Nanobody mutations against an Actinoplanes cellulose-binding domain-containing protein

A tryptophan on a surface strand was the landmark of this site on a cellulose-binding domain-containing protein from Actinoplanes sp. KI2. The binder was a nanobody. All structures and binding effects here came from computation, and none was measured.

Target sequence: DVFFDDGDVPPTSCRVTYRVNTVAAAGGFGVTMSITNTGSTPIPAWKLRFVFANGQRITDFWGSIVAQDGARVTMTNAPWNAAIGPGQTLSSIGFNAARSGRNKRPAAFSVNTTACRAGKRSDEGS

Starting nanobody: DVQLVESGGGVVQPGGSLRLSCVASGYTVSDYINGWYRQAPGKEREKVAHIESKDFTYYADSAKGRFTISRDESKNTVYLQMNSLRPEDTAAYYCRAFTPGGFLDYWGQGTLVTVSS

The two are predicted to dock like this:
Amino acid sequence: DVFFDDGDVPPTSCRVTYRVNTVAAAGGFGVTMSITNTGSTPIPAWKLRFVFANGQRITDFWGSIVAQDGARVTMTNAPWNAAIGPGQTLSSIGFNAARSGRNKRPAAFSVNTTACRAGKRSDEGS
Amino acid sequence: DVQLVESGGGVVQPGGSLRLSCVASGYTVSDYINGWYRQAPGKEREKVAHIESKDFTYYADSAKGRFTISRDESKNTVYLQMNSLRPEDTAAYYCRAFTPGGFLDYWGQGTLVTVSS
Repeated sequence: DVFFDDGDVPPTSCRVTYRVNTVAAAGGFGVTMSITNTGSTPIPAWKLRFVFANGQRITDFWGSIVAQDGARVTMTNAPWNAAIGPGQTLSSIGFNAARSGRNKRPAAFSVNTTACRAGKRSDEGS
Repeated sequence: DVQLVESGGGVVQPGGSLRLSCVASGYTVSDYINGWYRQAPGKEREKVAHIESKDFTYYADSAKGRFTISRDESKNTVYLQMNSLRPEDTAAYYCRAFTPGGFLDYWGQGTLVTVSS
């Protein structure tokens, strides 16, 4: 039972979707995101973190305040969308970005200190 | 047809104020994320401020406390009130309207602001 219950991977309590929209402008792309609280306790405020794989650079954002340091991205809740109740999905957040080549999606997402499952294509970005 | 027309730029002394206006046609300003950006000679364009929902505004550190972005839906206009202007604020200022996801993204032609030292 140790091998079942004490696995090295903590249980996830969130899911993040990351949908790339191809815009007509060359070299640019948009991303629409959502955060689902799959746990049983409320998330009262959130910071979503991920790492770009291919040198993408955020050029604009909405629904959050975005900071980027190299490949590392932190998205922080707006004052009006901080709380995500159990089972709730927060949508209408995202960013526009530039790329110069490949546009691999991030391998992993976290909300606060919790690793999240990726919607649609888990493990593809690793 | 979509148009964004900026006005209100000019030459001011340091410490002065200007109000930039961006009159939109072909869309409703409250349906978009609206922002102001600037580009000084030899520099990359940078975001100054944006407004997206009732109370959510963003300001770059260089603008915070001195600039205020707002919308007037009755005039379909976005404003940037710029107070306590500094020579470093000298730039071409552009308004922008875009939708989440980047499907629609429009820029104005710009208005010049010069703060003489």

Numbering ran sequentially along each chain, without an antibody scheme. At the start, binder I33, E52, F98 and P100 surrounded that tryptophan, target W62. Target D60 formed salt bridges with binder K47 and R96 and a hydrogen bond with binder Y37. The binder's CDR2 loop reached across target F61, I65, A78, P79 and W80.

Round 1. Following P to T at position 100 and G to R at position 101, both in CDR3, the binder was predicted to bind more strongly. T100 kept proline's contact with target W62 and added a backbone hydrogen bond to it. G101 had grazed several target residues, while R101 only brushed target N21, and binder F103 gained contact with target V23. Threonine has the backbone NH that proline lacks, which may have helped, though neither mutation was tested alone. Both were carried forward.

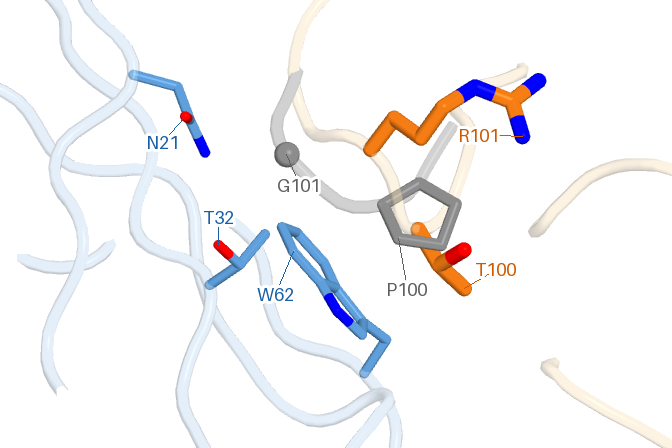
P to T at position 100 and G to R at position 101 near target N21, T32 and W62, with old side chains gray, new ones orange and target residues blue. Each close-up shows one of several predicted models, with close polar atoms joined by dashes; a bond that most other predictions lack is treated as absent in the text.

Round 2. The variant with Y to L at position 58, in CDR2, probably bound far less strongly than the running best. Y58 had rested against target F61 and I65, and the leucine variant could not be placed reliably. Leucine is hydrophobic but smaller, so it may have fitted that patch poorly in this setting. Y58 stayed.

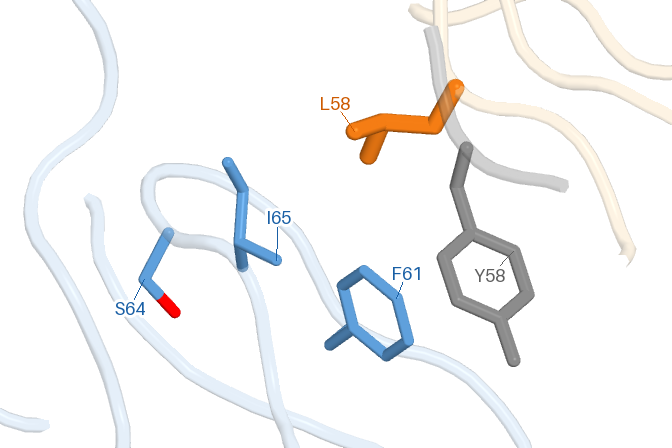
Y to L at position 58, with target F61, S64 and I65.

Round 3. Next to the running best, the variant with Y to N at position 58 was predicted to bind far worse. No dependable arrangement of the complex emerged. A short, polar amide was plausibly a poor partner for the nonpolar target F61 and I65 that tyrosine had covered. The mutation was dropped.

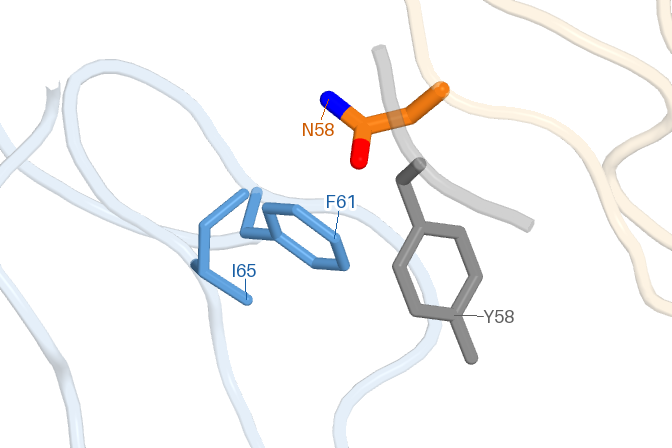
Y to N at position 58, beside target F61 and I65.

Round 4. Predicted affinity for the variant with I to L at position 33 and F to H at position 103 fell sharply. I33, in CDR1, had leaned on target W62, and F103, in CDR3, on target N21 and V23. The new contacts were uncertain. Leucine moved the side-chain branch and histidine added polarity, but their effects could not be separated. Neither was kept.

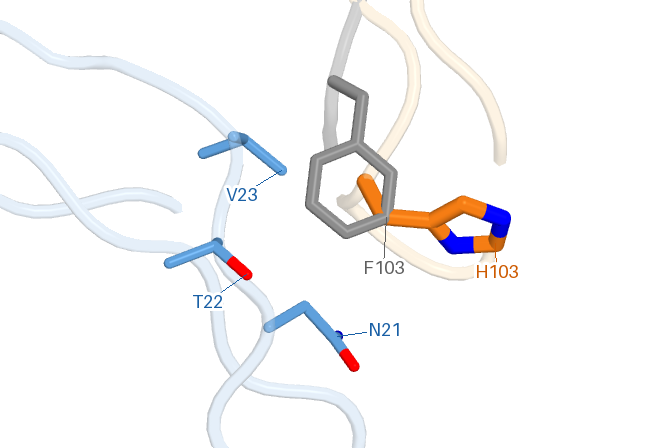
F to H at position 103, near target N21, T22 and V23.

Round 5. The combination of S to D at position 53, F to D at position 56 and G to E at position 102 seemed to hurt predicted binding. F56 had spread over target S64, I65, A78, P79 and W80. S53 had only skimmed target W80, and G102 target W62 and N96. The variant's placement was unclear, but adding carboxylates beside largely nonpolar surfaces could have cost favorable contacts with water. All three were discarded.

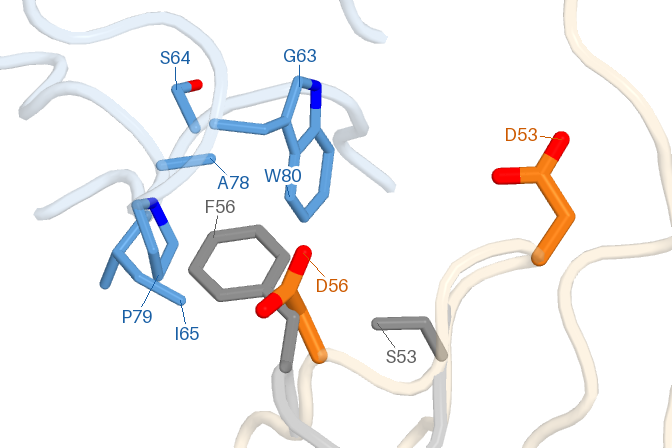
F to D at position 56 and S to D at position 53, superimposed on the earlier complex near target I65, A78, P79 and W80.

Round 6. For E to D at position 52 with T to P at position 100, the prediction in brief was much worse. E52, in CDR2, had lain against target W62 and W80 and hydrogen-bonded to the backbone of target G63. The variant gave no trustworthy structure. Aspartate may have been too short to reach G63, and restoring proline may have cost the backbone bond to target W62. E52 and T100 remained.

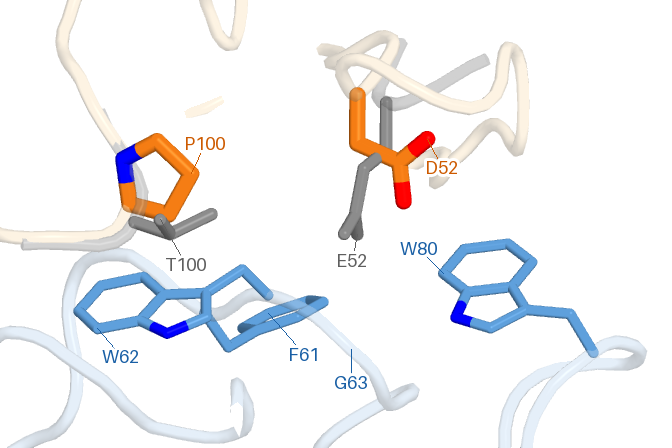
E to D at position 52 and T to P at position 100, superimposed on the earlier complex near target F61, W62, G63 and W80.

Round 7. Following Y to H at position 58, the binder was expected to bind more weakly, though the loss was smaller than with leucine or asparagine. Its position on the target was unresolved. Histidine's flat ring might have partly replaced tyrosine against target F61 and I65, despite being smaller and more polar. The running best was unchanged.

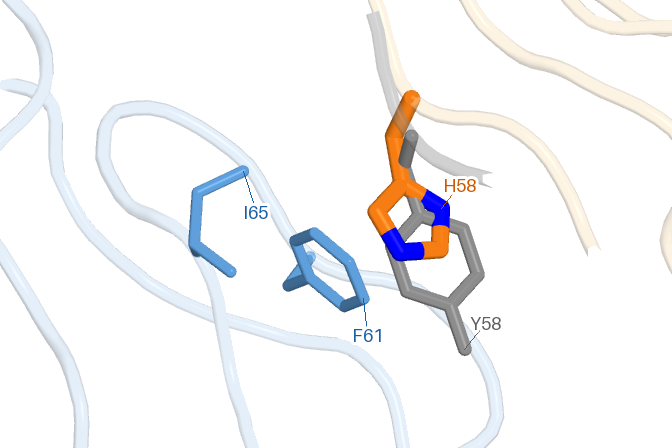
Y to H at position 58, next to target F61 and I65.

Round 8. The variant with Y to I at position 58 and T to F at position 100 probably bound much less strongly. Both old residues had touched the target, Y58 at F61 and I65 and T100 at W62, and the new ones could not be located with confidence. Isoleucine might have fitted poorly where a flat ring had been, or phenylalanine might have crowded the tryptophan. The pair was set aside.

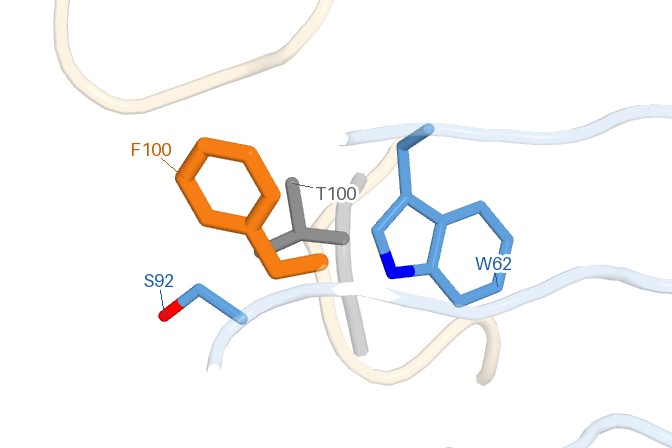
T to F at position 100, with target W62 and S92.

Round 9. Against the running best, the variant with F to V at position 56 and G to L at position 102 was modelled as binding far worse. No reliable complex was obtained. Valine offered less surface than F56 to the target patch around P79 and W80. Leucine added bulk and limited backbone freedom where G102 had passed close to target W62 and N96. Either could have mattered, and neither was retained.

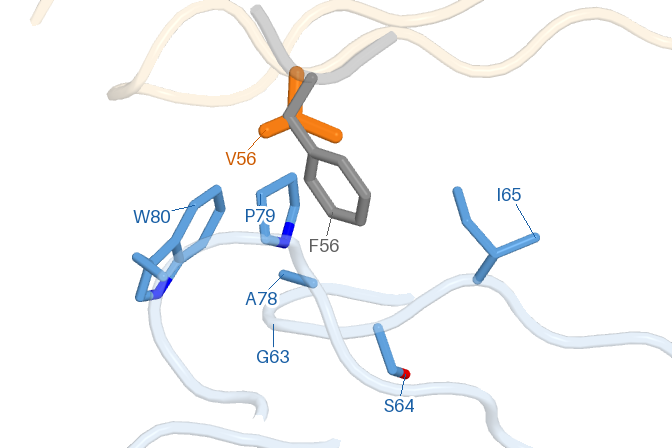
F to V at position 56, superimposed on the earlier complex near target I65, A78, P79 and W80.

Round 10. Predicted affinity for the variant with D to E at position 55 and F to L at position 56 went down. D55 had made only glancing contact with target P79, whereas F56 had covered that residue and its neighbors. Glutamate kept the charge and leucine the hydrophobicity, so a change in shape was a possible cause, but the structure was too uncertain to tell. Both were dropped.

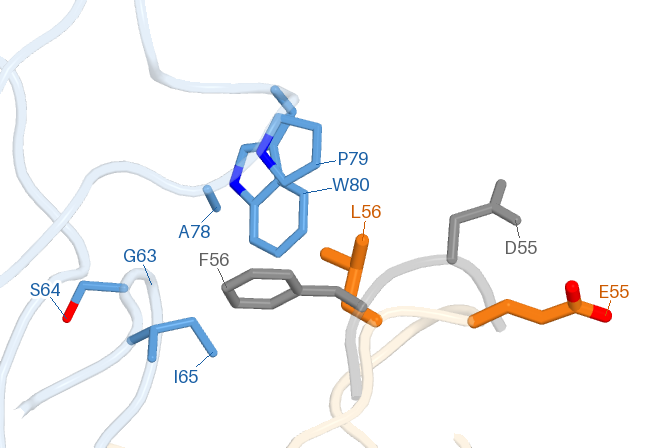
F to L at position 56 and D to E at position 55, superimposed on the earlier complex near target I65, P79 and W80.

Round 11. The change of I to Y at position 33 appeared to hurt computed binding. I33 had sat directly against target W62, and the variant had no well-defined placement. Aromatic rings can stack, but the space beside this tryptophan may have suited a compact side chain better. I33 was retained.

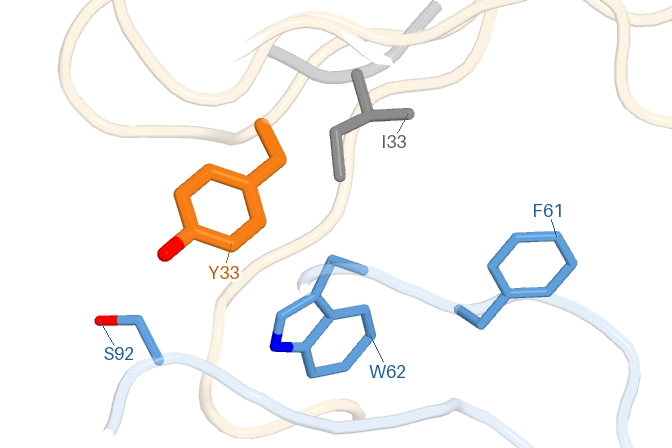
I to Y at position 33, with target F61, W62 and S92.

Round 12. For H to I at position 50, T to Q at position 57 and R to Y at position 96, the forecast came down to far worse. H50 had touched target F61, T57 had grazed target I65, and R96 had formed a salt bridge with target D60. The new contacts were unresolved. Uncharged tyrosine could not supply that bridge, a plausible cost, although the CDR2 mutations might also have contributed. None was kept.

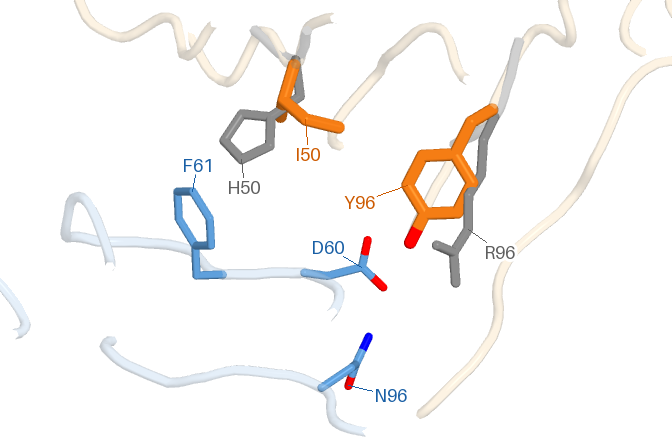
H to I at position 50 and R to Y at position 96, superimposed on the earlier complex near target D60, F61 and N96.

Round 13. Following Y to L at position 58 and R to K at position 96, the binder was predicted to bind more strongly. It shifted on the target, and K96 preserved the salt bridge to target D60. Where Y58 had met target F61 and I65, L58 lay against target S64, I65, A78 and W80. Binder F56 gave up target S64, I65 and A78, while binder K47 gained target F61. The same leucine alone had fared far worse in round 2, so lysine apparently changed how it could fit, perhaps by allowing the shift. Lysine was never tested alone. Both mutations entered the running best.

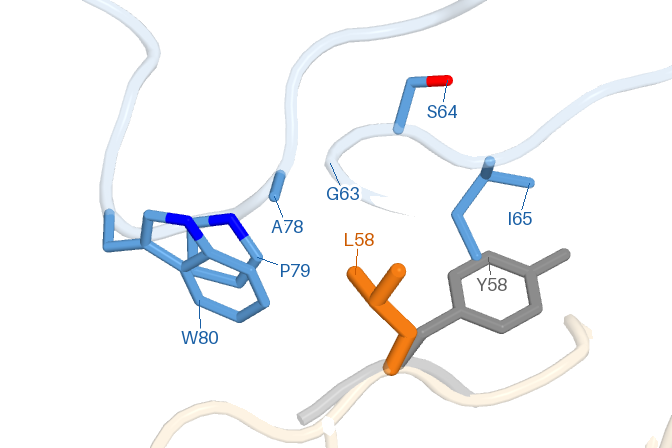
Y to L at position 58, with the two designs superimposed near target S64, I65, A78 and W80.

Round 14. The variant with F to L at position 98, in CDR3, probably bound far less strongly. F98 had lain against target D60, and the variant could not be positioned dependably. The broad ring may have shielded the neighboring salt bridges from water or supported the loop in a way leucine could not. F98 stayed.

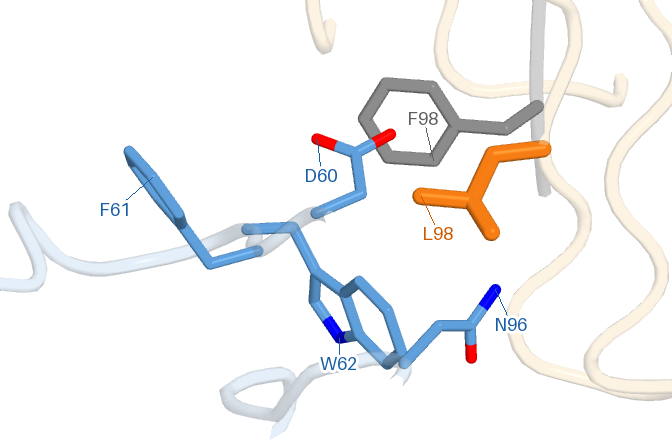
F to L at position 98, with target D60, F61, W62 and N96.

Round 15. Next to the running best, the variant with S to K at position 53, in CDR2, was predicted to bind better. Neither residue made a lasting contact with the target. Elsewhere, binder G102 gained a backbone-to-backbone hydrogen bond with target F29, and binder H50 lost contact with target F61. Lysine's charge might have complemented the net negative target, but its contacts did not explain the result. K53 was carried forward.

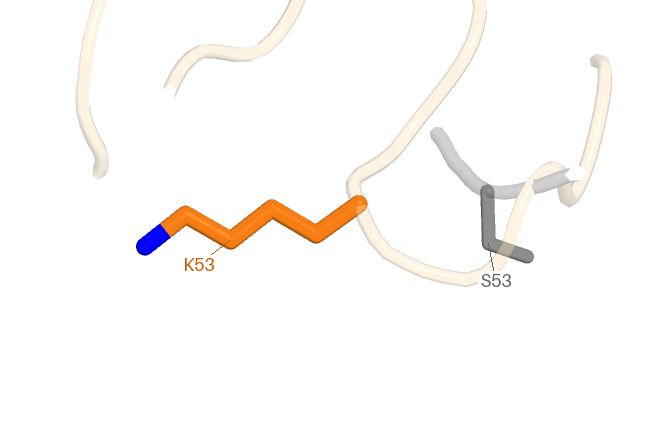
S to K at position 53, with no target residue close enough to be drawn.

Round 16. Predicted affinity for the variant with D to G at position 55, F to M at position 56 and F to A at position 103 went up. Position 55 had no steady target contact before or after. M56 kept the contact with target W80, where its flexible, sulfur-containing chain plausibly suited the ring. A103 lost phenylalanine's contact with target V23, and the bond between binder G102 and target F29 disappeared. These contacts did not account for the gain, and no single mutation could be credited. All three were kept.

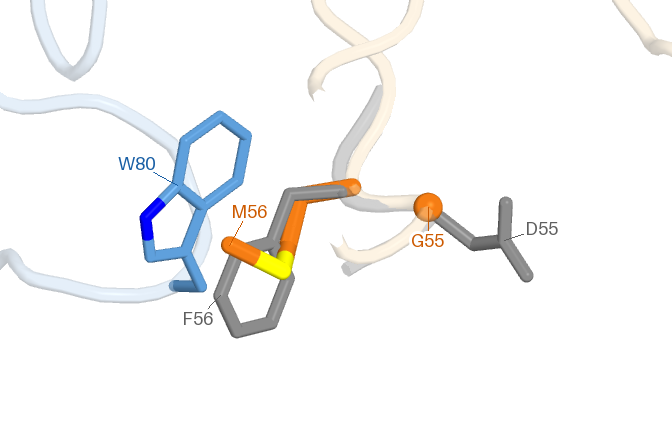
F to M at position 56 and D to G at position 55, near target W80.

Round 17. The pairing of L to E at position 58 and R to S at position 101 seemed to hurt predicted binding badly. L58 had nestled among target F61, I65, A78 and W80, while R101 had only brushed target N21, T22, G30 and N96. The variant's placement was unreliable. A carboxylate in that hydrophobic patch was the likelier problem, though losing arginine could also have mattered. Neither was adopted.

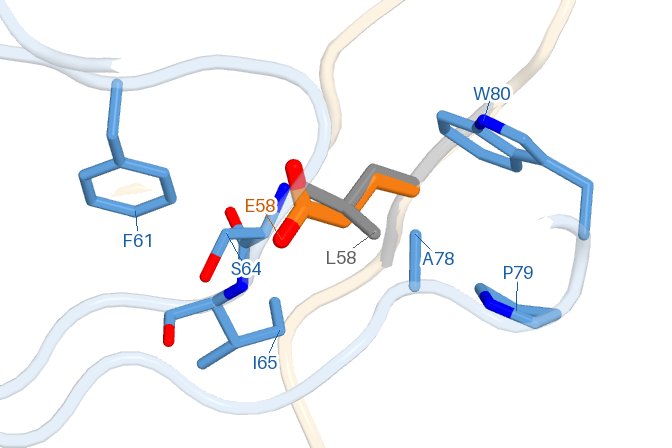
L to E at position 58, superimposed on the earlier complex near target F61, I65, A78 and W80.

The overall best was the round 16 design, with a confidently modelled interface and far better predicted binding than the start. It carried K53, G55, M56, L58, K96, T100, R101 and A103.

Final nanobody: DVQLVESGGGVVQPGGSLRLSCVASGYTVSDYINGWYRQAPGKEREKVAHIEKKGMTLYADSAKGRFTISRDESKNTVYLQMNSLRPEDTAAYYCKAFTTRGALDYWGQGTLVTVSS

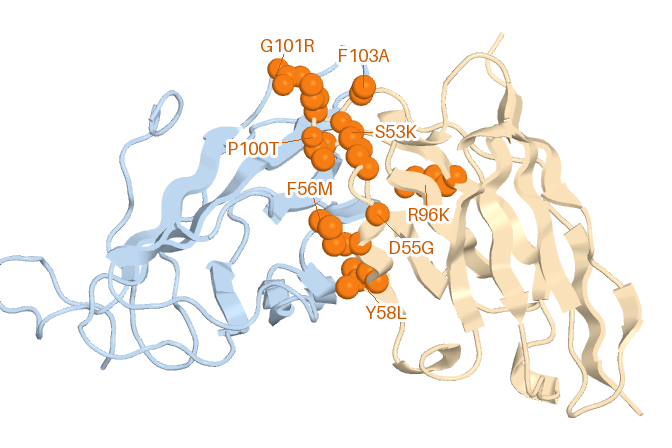
The whole final complex, with the target pale blue, the binder pale orange and side chains that differ from the start as orange spheres.

The predictions favored a close fit around target W62, supplied by binder I33, H50, E52 and T100, with E52 also reaching the backbone of target G63. At target D60 they favored positive charges from binder K47 and K96, a hydrogen bond from Y37 and the ring of F98 alongside. The target patch of F61, I65, A78 and W80 suited hydrophobic side chains, with binder L58 in the middle and M56 against W80, although leucine helped only in company with K96. In CDR3, the backbone made hydrogen bonds from binder T99 and G102 to target N96, and from T100 to target N21.

The predictions disfavored tyrosine at binder position 33, leucine at 98 and polar replacements at 58. Less certainly, because other mutations came with them, they argued against acids at 56 and 58, a shorter side chain at 52, bulk at 100 or 102, and loss of the positive charge at 96.